The binder covers a patch of the target where several strands lie beside a helical stretch, with loops around the rim. The surface mixes aromatic and aliphatic side chains with polar and charged ones. It belongs to a toxin from Pseudomonadota, and the sequence may represent just one domain.

The target: MQVSFDSAKSDRNVAERRLPFNLVEQLDWQSAILEEDLRKDYGERRFRVLGFIGSRLHAVVFTPRAGKVHVISLRKANSREVKHYEQAHQP

The starting design, a 94-residue minibinder: QKSKEEIKEEKKEAMALVLLKIIAGDVPALKASKEDPDIIEKRASEIKNELEDGKKDFKKGKSPKAQEIRKKVEELLKKLKKVIKEKVIIPRAQ

Co-folded model of the target and the binder:
């Protein structure tokens, strides 16, 4: 498995959003949009990802850790993010 | 037609290529860095460990993507070794 996460954070995300962090393993990483999050100093590098899990676009925040994707947050993408993803995938 | 195992392996390979894309940007950033050699060494050690894990994880993969991953890992390890020499070893010897 190439994904890691804090189990307490994943459990809270299930309670709040019904999205366990292990769903990130199913994300279409090949087509995903990746951007480093430089908006503040988190004490570690953070990356934002827009990618499909099944038929729905999701937004993931992760940090690279020990050769793994360490998931910090997972949610469904909002309309602005859907538009961004669509624009990046225009022919 | 692809099996469940093939699909899982393809997703693992795609995730690894994303992580390698990040590392491919980080290595030249270290070369360009003006940080203290101790800071550069710590960051370079972290990158090296990540590359070695990728090397191990895909050592026996036969897919074109697994071969691409192994080639990219070796290329990045070679570049990282040059950065360590230029930004850590040589400055400490002076």
């Amino acid at each position: 498995m190439q994904v890691s996460f804090d189990s307490a954070k994943s459990d809270r995300n299930v309670a709040e959003r019904r999205l366990p962090f292990n769903l990130v393993e199913q994300l279409d990483w090949q087509s995903a949009i990746l951007e480093e999050d430089l908006r503040k100093d988190y004490g570690e590098r953070r990356f934002r990802v827009l990618g499909f899990i099944g038929s729905r676009l999701h937004a993931v925040v992760f940090t690279p850790r020990a050769g793994k994707v360490h998931v910090i947050s997972l949610r469904k993408a909002n309309s602005r993010e859907v538009k961004h993803y669509e624009q990046a995938h225009q022919p | 037609q692809k099996s469940k195992e093939e699909i899982k392996e393809e997703k693992k390979e795609a995730m690894a290529l994303v992580l390698l894309k990040i590392i491919a940007g980080d290595v030249p950033a270290l070369k360009a860095s003006k940080e203290d050699p101790d800071i550069i060494e710590k960051r370079a050690s972290e990158i090296k460990n990540e590359l070695e894990d990728g090397k191990k994880d895909f050592k026996k993969g036969k897919s074109p993507k697994a071969q691409e991953i192994r080639k990219k890992v070796e290329e990045l390890l070679k570049k990282l070794k040059k950065v360590i020499k230029e930004k850590v070893i040589i400055p400490r010897a002076q």

Nothing here is measured in a lab: the structures and the effect of every mutation are computed predictions. At the start, the binder's first helix lays Ala14, Met15, Val18, Leu19 and Ile22 across the patch, while its second helix meets the target's loop at Gly67. Each trial mutates the best design so far, called the template, and is compared with it.

What does V18W do in the binder's first helix? Computed binding goes down. Val18 rests against the target's Trp29 and Leu34, and with tryptophan there the model finds no reliable arrangement for the complex. Both side chains are hydrophobic, so the likely problem is size: a double ring probably cannot fit where valine sits.

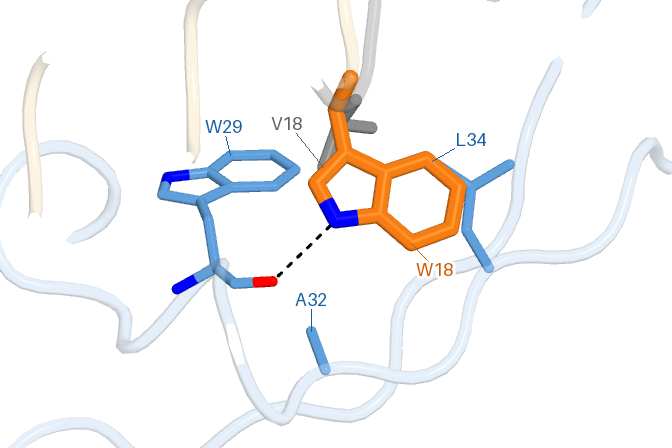
V18W beside the target's Trp29, Ala32 and Leu34, with the old side chain in gray, the new one in orange and target residues in blue. Dashes in these pictures mark polar contacts in a single prediction; the text counts only contacts that most of the models share.

How does A14G+V18L+L19K fare? It is a poorer predicted binder. In the template, Ala14 meets the target's Trp29 and Gln30, Val18 meets Trp29 and Leu34, and Leu19 lies against Lys68 and Val69. The variant cannot be placed with confidence. Glycine may loosen the helix, leucine may fit badly, or lysine may be repelled by the target's Lys68, and the trial does not separate these possibilities.

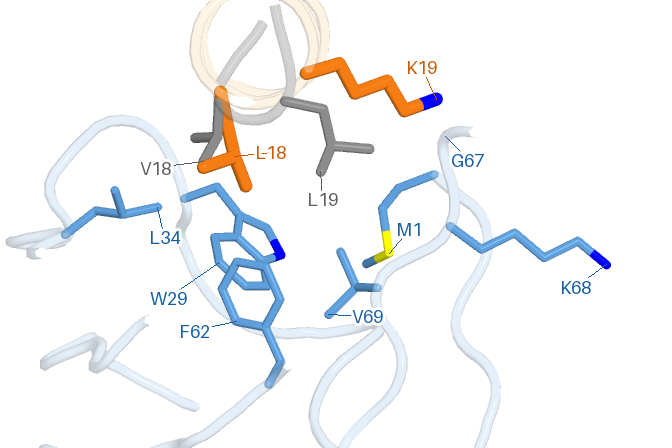
L19K and V18L, with the target's Trp29, Leu34, Lys68 and Val69.

What about M15W+I22M, on the same helical face? This pair is expected to reduce affinity. The binder's Met15 nestles among the target's Val3, Trp29 and Val69, while Ile22 covers the strand residues Leu34, Phe47 and Phe62. No dependable structure emerges for the variant. Since both replacements remain hydrophobic, shape probably matters at one or both sites.

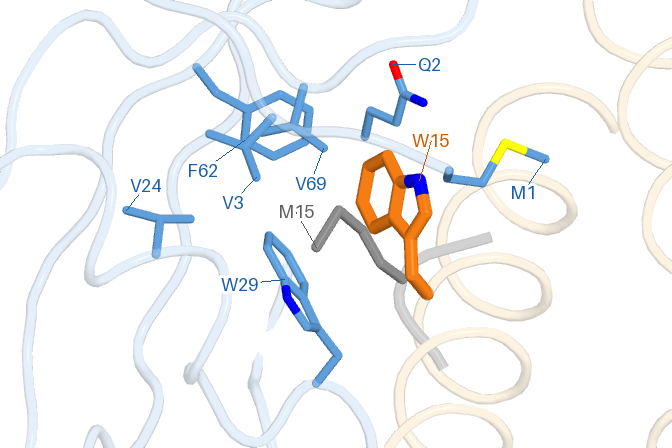
M15W among the target's Val3, Trp29 and Val69.

Does K12R make a difference? Computed binding stays about the same, and the template is kept. The binder's Lys12 has no steady partner on the target, and arginine only grazes the target's Met1. Trading one long, positive side chain for another apparently changes little here.

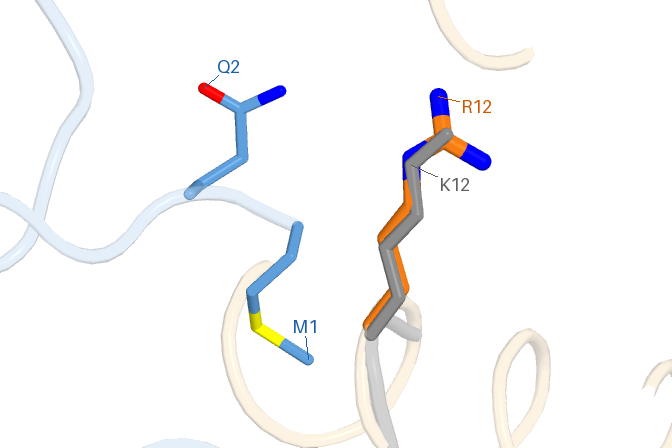
K12R near the target's Met1 and Gln2.

What follows from M15L+D57E? The design is less likely to bind, by the model, and its position on the target becomes uncertain. Branched leucine may fail to follow flexible Met15 into the space between the target's Val3, Trp29 and Val69. Asp57, on the binder's second helix, has no consistent target contact, which makes position 15 the likelier cause without proving it.

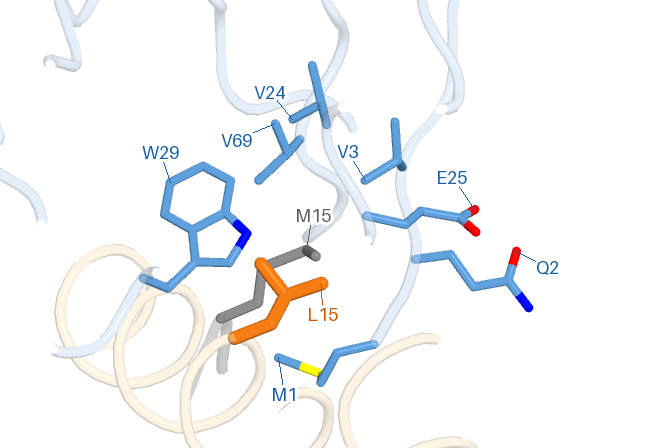
M15L with the target's Val3, Trp29 and Val69.

How does the model respond to A14K+R43H? It predicts weaker binding, with no trustworthy placement. A long, charged lysine replaces the binder's small Ala14 beside the target's Trp29 and Gln30. On the second helix, Arg43 sits near the target's Arg45, so histidine might ease repulsion between like charges, but any such benefit is hidden in the combined result.

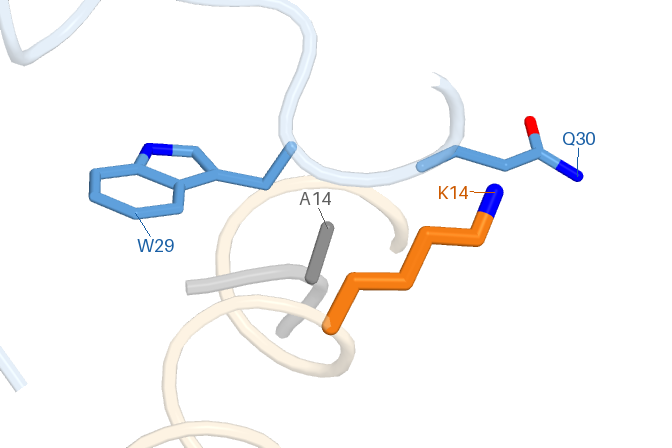
A14K next to the target's Trp29 and Gln30.

What happens with K11A? Predicted affinity is essentially unchanged, so the starting design remains the template. The binder's Lys11 leans on the target's Gln26 and hydrogen-bonds to its backbone. Alanine merely brushes the target's Glu25, and the binder's Ala14 also loses touch with Gln30. These contacts seem to contribute little.

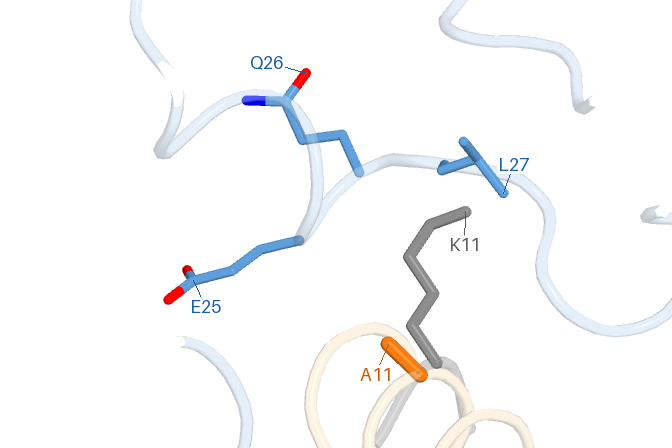
K11A alongside the target's Glu25, Gln26 and Leu27.

What does E50S+G54I do on the second helix? Computed binding goes up, and this variant becomes the template. Where Glu50 simply rests on the target's Gly67, Ser50 hydrogen-bonds to that residue's backbone. Ile54 also settles against Gly67, whereas Gly54 has no steady contact. A loop glycine leaves its backbone accessible, which plausibly suits both newcomers, though their contributions cannot be separated. The gain comes despite a lost hydrogen bond from the binder's Lys65 to the target's Gln30.

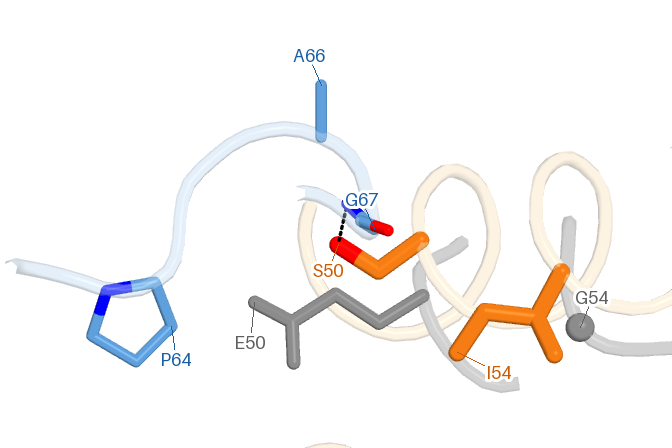
E50S+G54I by the target's Pro64, Ala66 and Gly67.

Where does M15S+D57S lead? It gives a poorer predicted binder. In this template, Met15 touches the target's Gln2, Val3 and Trp29, and Asp57 hydrogen-bonds to Gln2. Ser15 reaches only Gln2, bonding to its backbone, and Ser57 has no lasting partner. Contacts from the binder's Lys11, Ile22 and Ile54 to Gln26, Pro64 and Gly67, respectively, also disappear. The new hydrogen bond seems a poor exchange for so much packing.

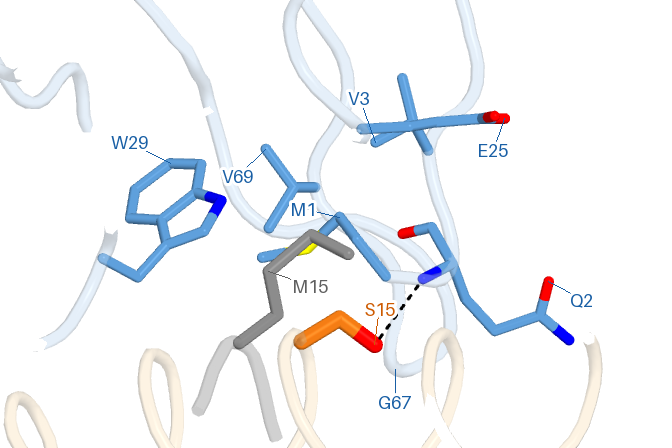
M15S with the target's Gln2, Val3 and Trp29.

And M15W+I54T? This design is far less likely to bind, by the model, which cannot settle on a complex. Tryptophan may crowd the space that Met15 fills beside the target's Val3 and Trp29, while threonine offers less hydrophobic surface than Ile54 to the target's Gly67. Either mutation, or both, could account for the drop.

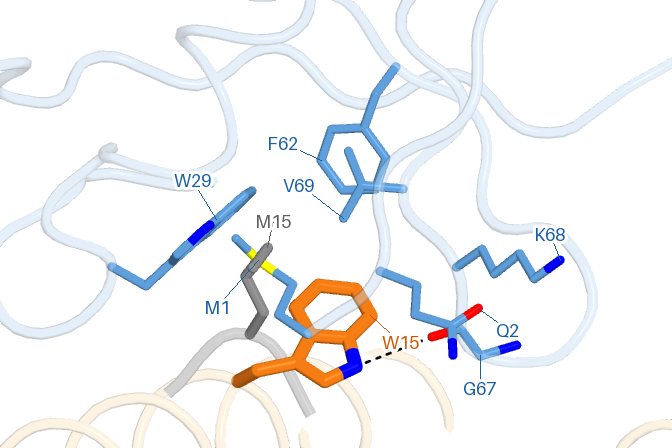
M15W near the target's Gln2, Trp29 and Val69.

What is the effect of K11L+L19K+D57G? Computed binding falls sharply, leaving no reliable structure to inspect. The template's Leu19 lies against the target's Pro64, Gly67, Lys68 and Val69, where a partly buried positive charge would probably be costly. The other mutations remove the side chains that hydrogen-bond to the target's Gln26 and Gln2, so L19K cannot take all the blame with certainty.

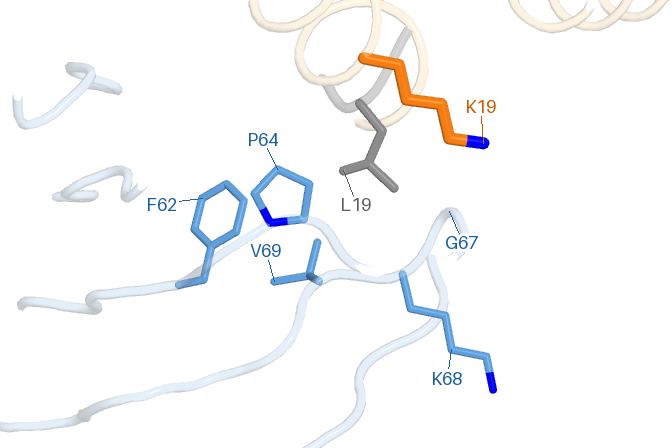
L19K beside the target's Pro64, Gly67, Lys68 and Val69.

How does K12S compare with the template? It is predicted to bind much more tightly and is carried forward. Lys12 now rests on the target's Gln2, whereas serine sits against Met1 and hydrogen-bonds to its backbone. The binder's Met15, Ala16 and Leu19 all gain contact with Met1, while Met15 and Asp57 let go of Gln2. A short polar side chain appears to let the target's N-terminus tuck against the helix in a way that lysine and arginine do not.

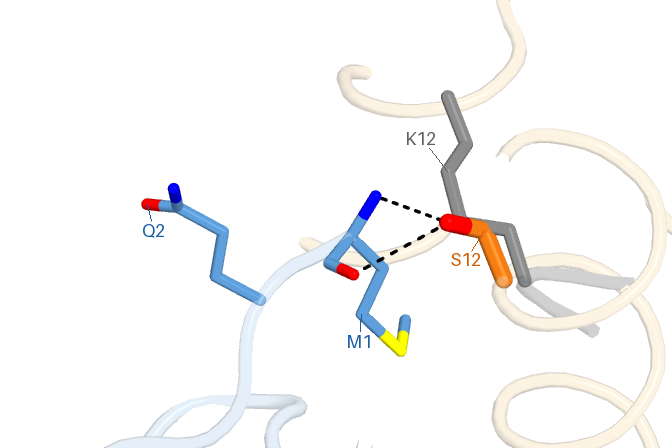
K12S with the target's Met1 and Gln2.

What comes of D26H+K65G? The pair is expected to reduce affinity. Asp26, on the binder's first helix, forms a salt bridge with the target's Arg45, which histidine replaces with a hydrogen bond and packing. On the third helix, glycine gives up Lys65's faint contact with the target's Gln30. The binder's Met15 gains contact with Val69, but lost charge attraction or a less stable helix may outweigh that.

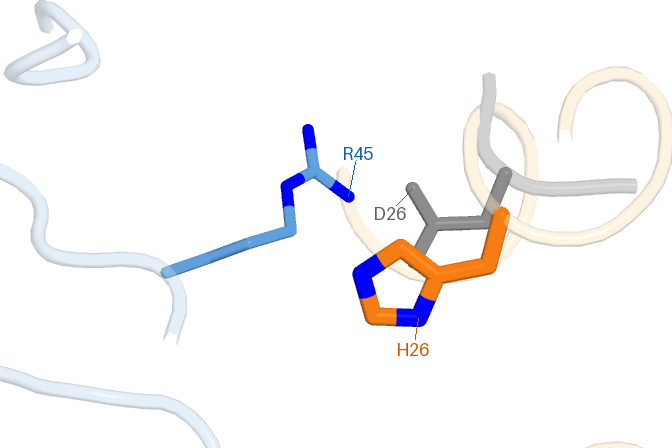
D26H next to the target's Arg45.

Does A14W shift the prediction? Computed binding holds roughly level, and the template stays. The binder's Ala14 touches the target's Trp29, while tryptophan lies against Gln30 instead. The position evidently has room for a large ring, but swapping one neighbor for another brings no clear gain.

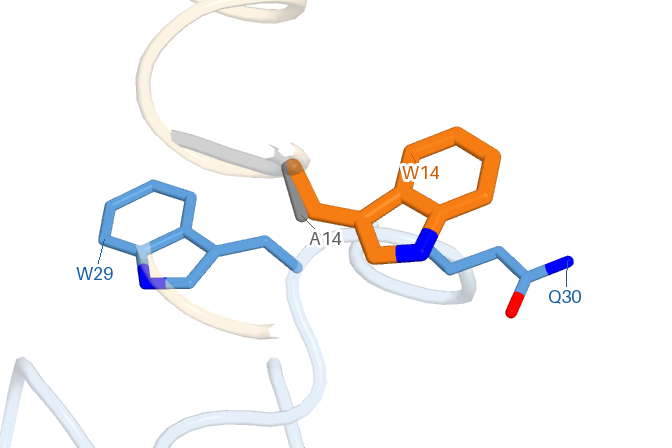
A14W by the target's Trp29 and Gln30.

What about the combination A14W+D26P+S50H? It is a better predicted binder and becomes the template. Ser50 by now only skims the target's Ala66 and Gly67, whereas His50 lies along Pro64, Arg65 and Gly67 and hydrogen-bonds to the Gly67 backbone. Trp14 reaches both Trp29 and Gln30. Pro26 trades the salt bridge for packing against the target's Arg45, which gains a backbone hydrogen bond with the binder's Ile22. Smaller shifts occur around the binder's Met15, Leu19 and Ile22. Since A14W alone is neutral, histidine's broader contact is an appealing explanation, but proline or the combination could matter as much.

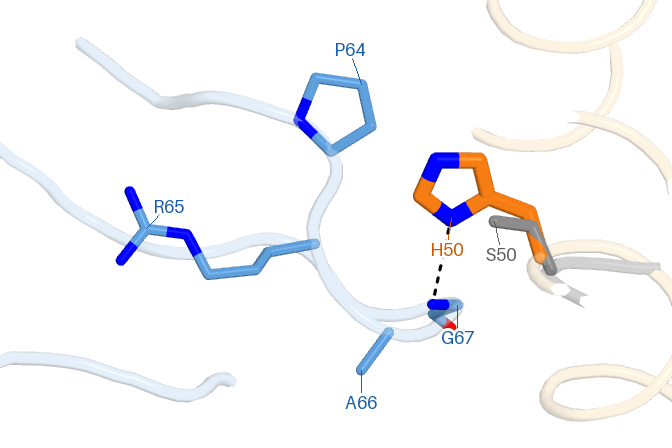
S50H alongside the target's Pro64, Arg65, Ala66 and Gly67.

How does P26E+I54S turn out? It is predicted to bind far more weakly. Glu26 keeps proline's contact with the target's Arg45 and adds a salt bridge, but Ser54 loses isoleucine's hold on Met1 and Gly67. The binder's Ser12 and Ala16 also lose their links to Met1, and the target's Pro64 touches Ile22 instead of Leu19. This suggests that Ile54 helps seat the target's N-terminus, although removing proline may also contribute.

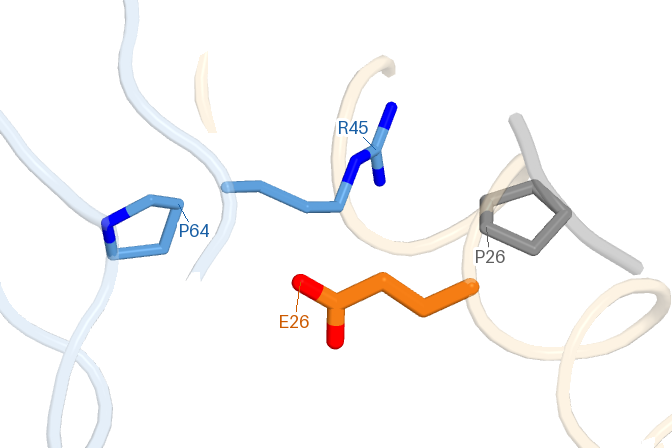
P26E with the target's Arg45 and Pro64.

The best design overall comes from the A14W+D26P+S50H trial. It differs from the start by K12S+A14W+D26P+E50H+G54I and is a far better predicted binder, with a confidently modelled interface.

Its sequence: QKSKEEIKEEKSEWMALVLLKIIAGPVPALKASKEDPDIIEKRASEIKNHLEDIKKDFKKGKSPKAQEIRKKVEELLKKLKKVIKEKVIIPRAQ

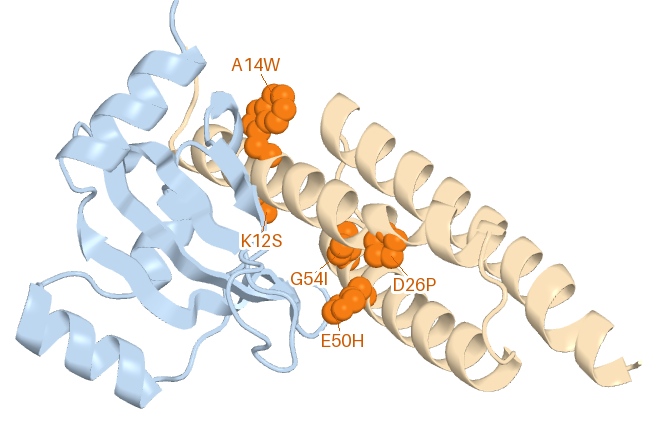
The whole final complex, with the target in pale blue, the binder in pale orange and side chains that differ from the start as orange spheres.

For this target, the predictions favor a closely fitted hydrophobic stripe on the binder's first helix. Met15 lies against the target's Met1, Val3, Trp29 and Val69, Val18 against Trp29 and Leu34, Leu19 between Met1 and the Gly67 loop, and Ile22 over Leu34, Phe47 and Phe62. Every trial that alters this stripe lowers computed binding, though only position 18 is tested alone.

They also favor enclosing the target's Met1. A small hydrogen-bonding serine at binder position 12 has the clearest support, and Ala16, Ile54, Asp57 and Phe58 help surround the methionine. On the second helix, the preferred pairing is a side chain at 50 that can bond to the target's Gly67 backbone and a hydrophobic one at 54. Position 11 tolerates alanine, position 14 accepts alanine or tryptophan, and the best design manages without a salt bridge from position 26 to the target's Arg45.

The predictions argue against a bulky ring at binder position 18 and long, positive side chains at 12. On the less direct evidence of combined mutations, they also discourage replacing Met15, putting lysine at 19, or making position 54 small and polar.